Engineer: The surface in question is a small sheet and neighbouring helix on a bacterial type II HicB family antitoxin, covered by a 79-residue minibinder.

Target: MTDAARYPAQVFWTDQDEGFVAVAVDLPGCSAFGESQQEAINELQNAIRAWIKAATEAGNSIPDPSKPVEQSPHSGKLLLRMPKALHSKLAASAVAESVSLNQYIIYLLTQSQTERSLKSRSAKTSRVA

Starting binder: SYREIRRMKRMLIFKIRNLLTIALMVYRASSSPEIKRELVRLMERLDELYEAALKSPDEKIKDELEEILEKIFELARRN

Predicted starting complex, target first:
């Protein structure tokens, strides 16, 4: 059983609730909140354990923890162009969560990217519903 | 305190989101109509608890979330 502590976490501050959100970048939908970084990480560890246990018991594959990128051709910076309506929705959501627009987008992309990776691997063996 | 109530609300919201994710994972993995129906009922209850946590966060919500998590694990094992 993979140790929950081996999964990378992204932690960021939210102004509205004066606290931190932690996201398990490799596990879709796995996140937590705390009033400190340590509390958010501790709560995230619980969330990771529950996620892994459910996946194990359901017979699903469990993503490996991501390894650090020691050298990357990507700077981590990019320019996004989006419809005005989507921009407004994201900005409103970021305000509601008391985080920057950039932080909120990263949170959503991380969740969605990991979920898509898992579904892509599972979909190769899935059947028509 | 006001700060404590806000903390509890946010922690409950994130716990509920995690449980919805896990419930959906088990739902998609199951081929049993009975298990799928039970998971739909749990997800509907989680939606109700989400609304309740937004309005009036309470430690009783946390206790029920722990019970729901155990039910999801039980359903996953029956998969």
């Amino acid at each position: 059983m993979t140790d929950a502590a081996r999964y990378p976490a992204q932690v960021f501050w939210t102004d509205q609730d004066e606290g931190f959100v932690a996201v398990a970048v490799d596990l879709p939908g796995c996140s937590a909140f705390g009033e400190s970084q340590q509390e958010a990480i501790n709560e995230l560890q619980n969330a990771i354990r529950a996620w892994i246990k459910a996946a194990t018991e359901a017979g699903n594959s469990i993503p490996d923890p991501s390894k650090p990128v020691e050298q990357s051709p990507h700077s981590g910076k990019l320019l996004l162009r989006m419809p005005k309506a989507l921009h407004s929705k994201l900005a409103a959501s970021a305000v509601a969560e008391s985080v920057s627009l950039n932080q909120y987008i990263i949170y959503l992309l991380t969740q969605s990217q990991t979920e898509r990776s898992l579904k892509s691997r599972s979909a190769k063996t899935s059947r028509v519903a | 305190s006001y700060r404590e109530i806000r903390r509890m609300k946010r922690m409950l919201i994130f716990k509920i989101r995690n449980l919805l994710t896990i419930a959906l994972m088990v739902y998609r993995a199951s081929s049993s109509p009975e298990i799928k129906r039970e998971l739909v009922r749990l997800m509907e209850r989680l939606d109700e608890l989400y609304e309740a946590a937004l309005k009036s966060p309470d430690e009783k919500i946390k206790d029920e979330l722990e019970e729901i998590l155990e039910k999801i694990f039980e359903l996953a094992r029956r998969n």

Analyst: The binder's first helix crosses the target's sheet around Phe33, and its first and third helices meet the target's helix around Ala54. Nothing here is measured: structures and outcomes alike are computed predictions.

Engineer: Binder Asn18 hydrogen-bonds to the target's Ser31 backbone, and binder Ala76 rests against target Glu57 and Ala58. True or false: N18Q+A76N binds less tightly than the start.

Analyst: True, predicted binding is far weaker, with no reliable placement of the binder. Both replacements are larger and may crowd close contacts, but either could be responsible.

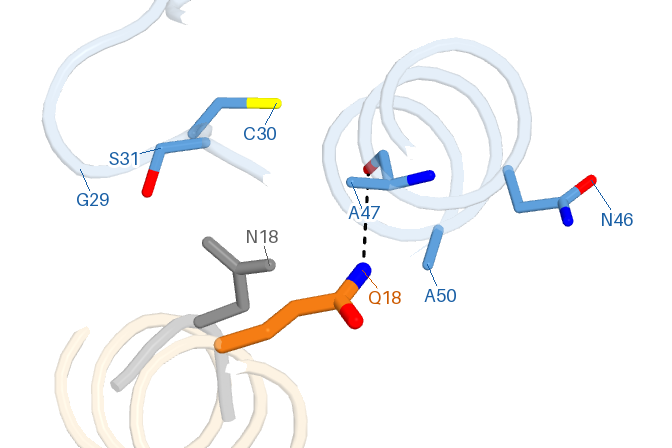
N18Q near target Ser31, with the old side chain gray, the new one orange and target residues blue. Here and below, any dashes link polar atoms that lie close in one sampled model; the text goes by what most predictions agree on, which may be fewer bonds.

Engineer: Binder Met11 touches target Phe33 and Glu43, while binder Arg77 forms a salt bridge with target Glu57. Explain what M11A+R77Q does.

Analyst: It impairs predicted binding. The binder shifts, Ala11 only grazes Phe33, and Gln77 hydrogen-bonds to Glu57. Lost packing, lost charge pairing or both could explain it.

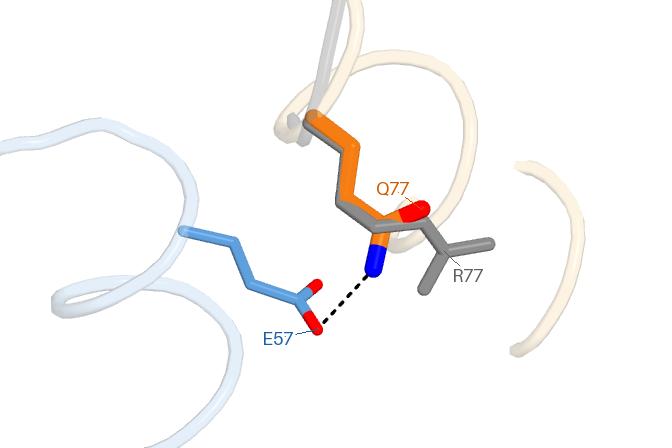
R77Q beside target Glu57, with the old binder overlaid on the new position.

Engineer: Binder Arg7 pairs with target Glu35 and Glu39, and binder Ala29 brushes target Ala58 and Asn60. Does R7M+A29M make a better binder?

Analyst: No, it is predicted to be about the same. Met7 lies against target Phe33 and Glu35, and Met29 against Ala58 and Asn60. Added packing may offset the lost salt bridges.

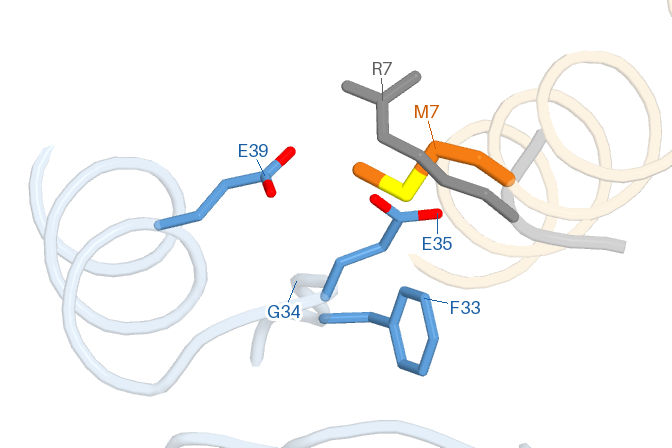
R7M near target Phe33, Glu35 and Glu39.

Engineer: Binder Phe14 covers target Val21, Ser31, Ala32 and Phe33. Binder Ile22 meets target Ala50, Trp51 and Ala54. What happens with F14N+I22F?

Analyst: Predicted binding falls sharply, and no dependable complex emerges. Asparagine may cover the sheet poorly, or phenylalanine may be too bulky against the helix.

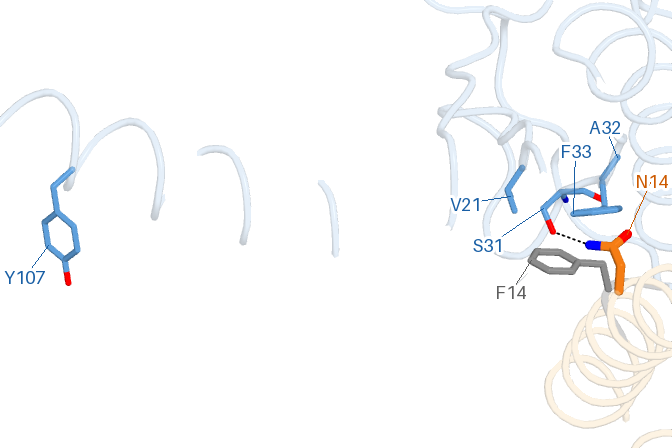
F14N near target Val21, Ser31, Ala32 and Phe33.

Engineer: Binder Arg6 skims target Gln16 and Asp17, and binder Met11 spans target Phe33 and Glu43. Would you keep R6S+M11F or drop it?

Analyst: Drop it; predicted binding suffers. Ser6 makes no lasting contact, and Phe11 touches only Glu43. Binder Arg10 switches its salt bridge from target Asp17 to Glu18, and binder Lys15 loses its bridge to Glu43. The rigid ring may disturb its neighbours, though R6S could contribute.

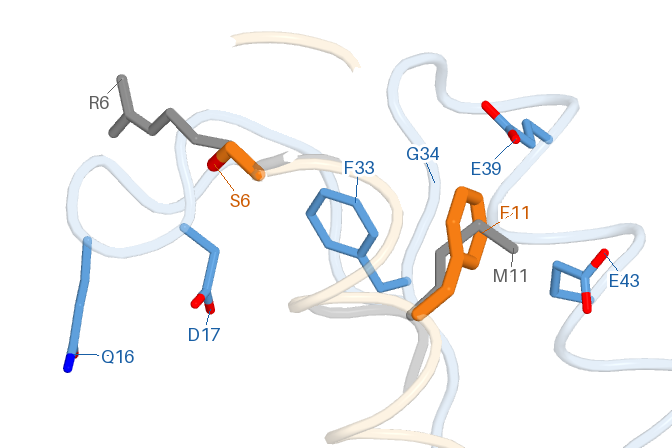
R6S+M11F near target Asp17, Phe33 and Glu43.

Engineer: Binder Ala76 sits against target Glu57 and Ala58. True or false: A76G binds less tightly than the best design so far.

Analyst: False; predicted binding is roughly equal. Gly76 hardly reaches either residue, while binder Val26 now meets Ala58. The methyl group seems dispensable.

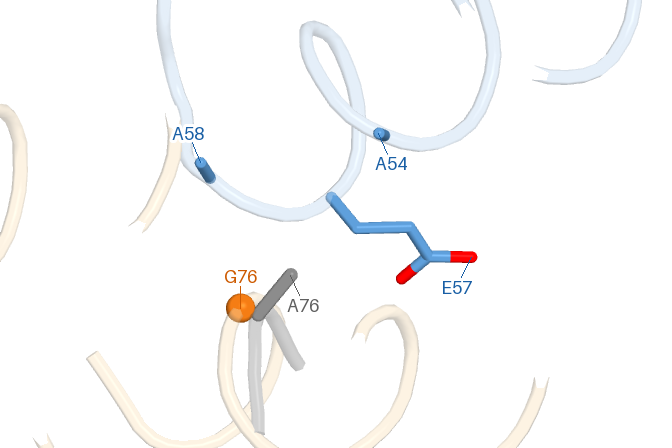
A76G beside target Glu57 and Ala58.

Engineer: Explain the effect of F14M, which replaces the binder's ring over target Val21, Ser31, Ala32 and Phe33.

Analyst: It weakens predicted binding. Met14 reaches only Ser31 and Ala32. Binder Arg7 also gives up its bridge to target Glu39, contacting Glu18 and Phe33. A flexible chain probably covers this patch less well than a flat ring.

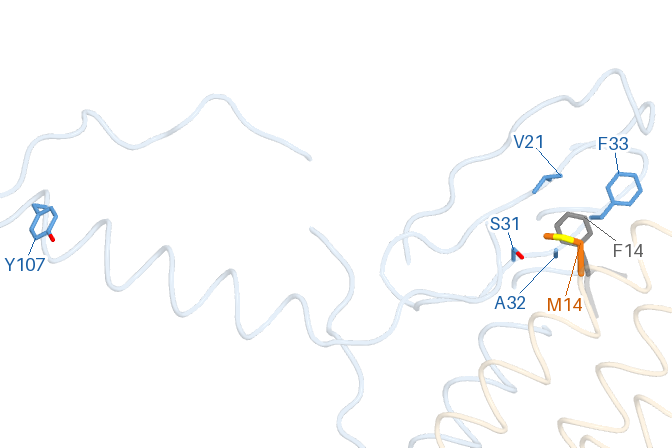
F14M near target Val21, Ser31, Ala32 and Phe33.

Engineer: Binder Phe14 lies on that sheet patch, and binder Ile22 on target Ala50, Trp51 and Ala54. Does F14Y+I22L make a better binder?

Analyst: Yes, by prediction, and it becomes the best design so far. Tyr14 keeps the ring's contacts and adds a hydrogen bond to target Asp17. Leu22 touches the same residues as isoleucine. Either the hydroxyl or leucine's different branching could help.

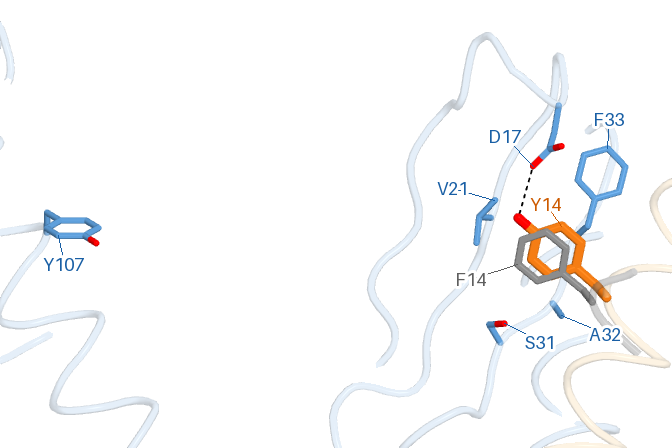
F14Y near target Asp17, Val21 and Phe33.

Engineer: Binder Phe73 contacts target Ala50, Lys53 and Ala54. What happens if F73Y is added?

Analyst: Predicted binding stays put. Tyr73 loses Ala50 but retains Lys53 and Ala54, so either ring appears adequate. Phenylalanine stays.

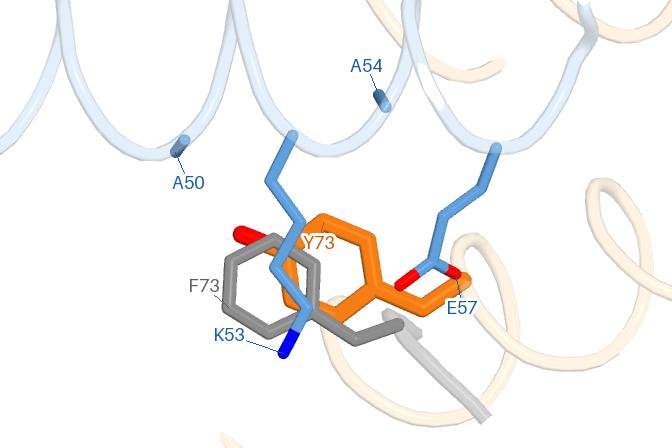
F73Y near target Ala50, Lys53 and Ala54.

Engineer: Binder Tyr14 hydrogen-bonds to target Asp17, and binder Lys15 pairs with target Glu43. Keep or drop Y14F+K15R?

Analyst: Either way; predicted binding hardly shifts, so Tyr14 and Lys15 remain. Arg15 preserves the salt bridge, Phe14 loses the hydrogen bond, and binder Met11 leaves target Phe33. This suggests Leu22 mattered in the earlier gain, unless arginine compensates for the missing hydroxyl.

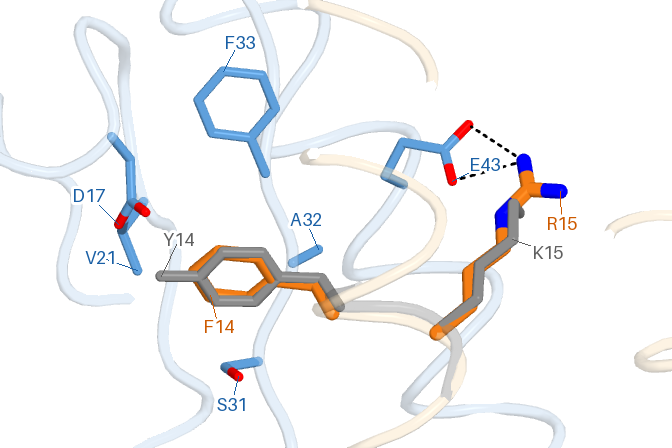
Y14F+K15R near target Asp17, Phe33 and Glu43.

Engineer: Binder Met11 touches target Phe33 and Glu43, and binder Phe73 covers target Ala50, Lys53 and Ala54. True or false: M11L+F73D binds less tightly than the best design so far.

Analyst: True, far less tightly in the prediction. Leu11 keeps only Phe33. Asp73 forms a salt bridge with Lys53, but abandons both alanines and sits near the negative Glu57. Binder Ala76 also loses target Ala58. The new charge pair probably cannot replace the ring's coverage, although M11L may share the cost.

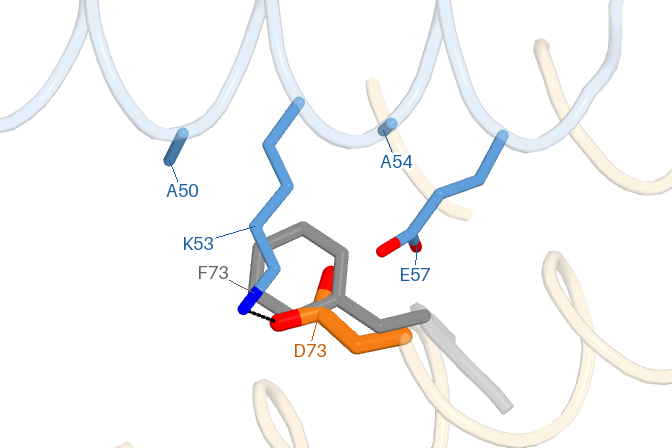
F73D near target Lys53, Ala54 and Glu57.

Engineer: Explain what F73A does alone, replacing that same binder ring on the target's helix.

Analyst: It severely impairs predicted binding. Ala73 scarcely reaches target Lys53 and Glu57, and binder Ala76 again loses target Ala58. Removing the ring is thus costly even without adding a charge, probably because it braces the binder's third helix against the target.

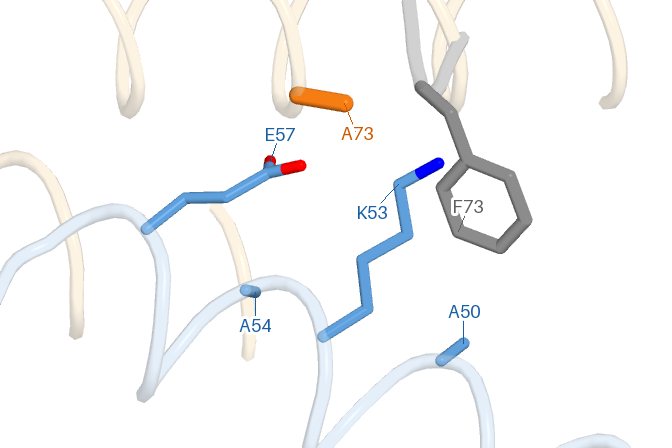
F73A near target Ala50, Lys53, Ala54 and Glu57.

Engineer: Binder Arg10 pairs with target Asp17 and leans on Phe33. Binder Leu22 meets target Ala50, Trp51 and Ala54. Does R10K+L22G make a better binder?

Analyst: No, a far worse one by prediction, with no trustworthy bound arrangement. Lysine keeps the charge, whereas glycine removes a hydrophobic side chain and tends to loosen helices. That makes L22G the likelier cause, though it is not isolated.

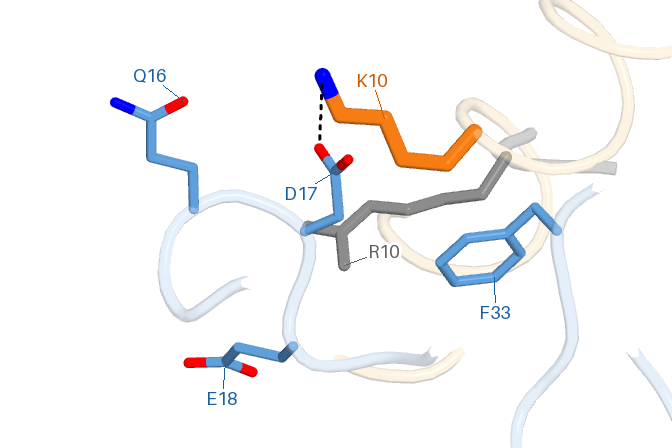
R10K near target Asp17, Glu18 and Phe33.

Engineer: In the best design so far, binder Arg6 lies against target Glu18 and forms a salt bridge with it. What happens with R6H?

Analyst: Predicted binding increases, and this mutation is carried forward. His6 stays against Glu18 and hydrogen-bonds to the target's Asp17 backbone. Binder Tyr2 gains a hydrogen bond to Glu18, and binder Tyr14 takes over from Arg10 in packing against Asp17. The compact ring may let this edge fit more closely.

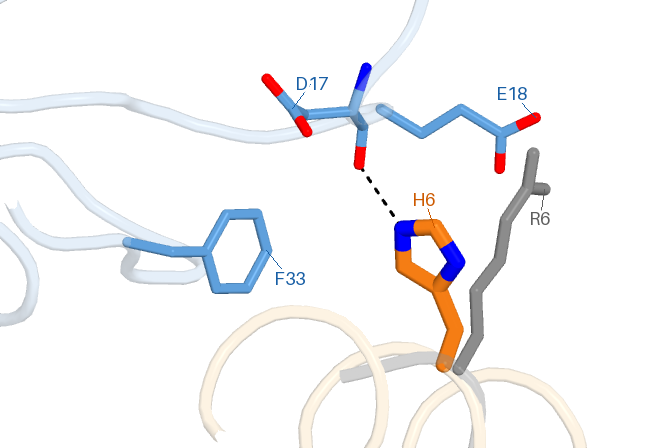
R6H near target Asp17 and Glu18, with the old binder overlaid on the new position.

Engineer: Binder Asn18 bonds to the target's Ser31 backbone, and binder Met25 covers target Trp51, Ala54 and Ala55. Keep or drop N18T+M25S?

Analyst: Drop it; predicted binding declines. Thr18 retains the hydrogen bond, while Ser25 leaves the hydrophobic patch and bonds through its backbone to target Asn60. Lost methionine packing is the likelier explanation, but threonine may also cost something.

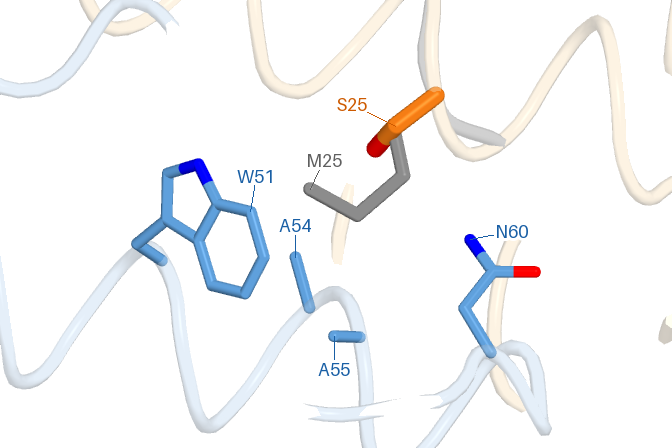
M25S near target Trp51, Ala54, Ala55 and Asn60.

Engineer: Glu44, in the binder's second helix, has no persistent target contact. True or false: E44F binds less tightly than the best design so far.

Analyst: False; predicted binding is about equal. Phe44 finds no stable partner either, presumably because it lies outside the interface. Glutamate stays.

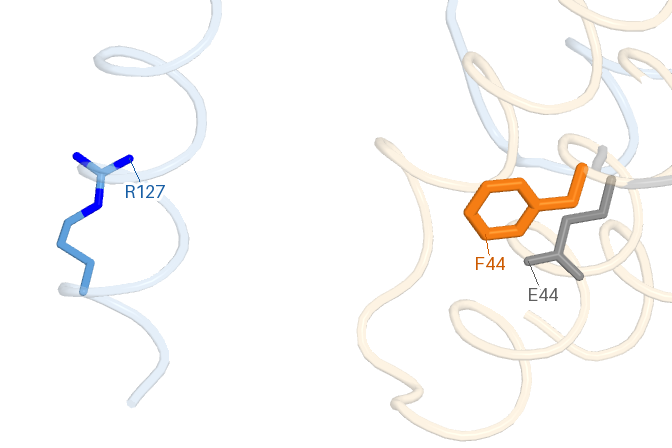
E44F with target Arg127.

Engineer: Which design is best overall?

Analyst: The one carrying R6H+F14Y+I22L, predicted to bind far better than the start, with a confidently modelled interface.

Final binder: SYREIHRMKRMLIYKIRNLLTLALMVYRASSSPEIKRELVRLMERLDELYEAALKSPDEKIKDELEEILEKIFELARRN

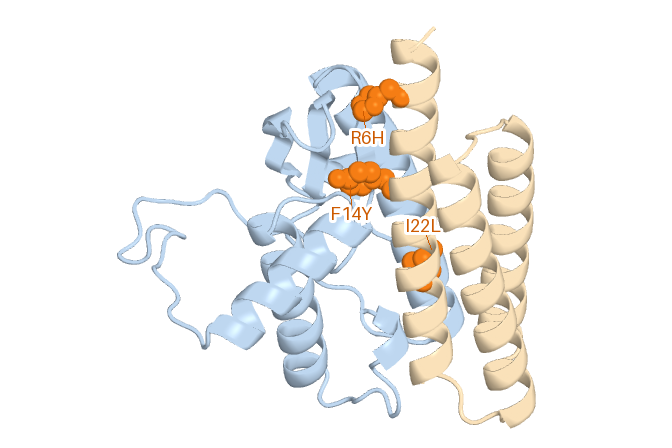
The final complex, with the target pale blue, the binder pale orange and side chains changed from the start as orange spheres.

Engineer: What does this target want from a binder?

Analyst: The predictions favor aromatic rings, phenylalanine or tyrosine, at two binder positions: 14 over the target's sheet and 73 against its helix. They also favor leucine at 22 and methionine at 25 around target Trp51, and methionine at 11 beside target Phe33, though that evidence comes from paired mutations.

Among polar contacts, they favor histidine at binder position 6 near target Asp17 and Glu18. The best design also keeps Asn18 on the target's Ser31 backbone, and its Arg7, Arg10, Lys15 and Arg77 pair with target Glu39, Asp17, Glu43 and Glu57 respectively, though Arg7 appears replaceable.

Avoid removing either ring, and be wary of shrinking the binder's hydrophobic side chains or enlarging its residues 18, 22 and 76. In these predictions, a new salt bridge or hydrogen bond does not reliably repay lost packing.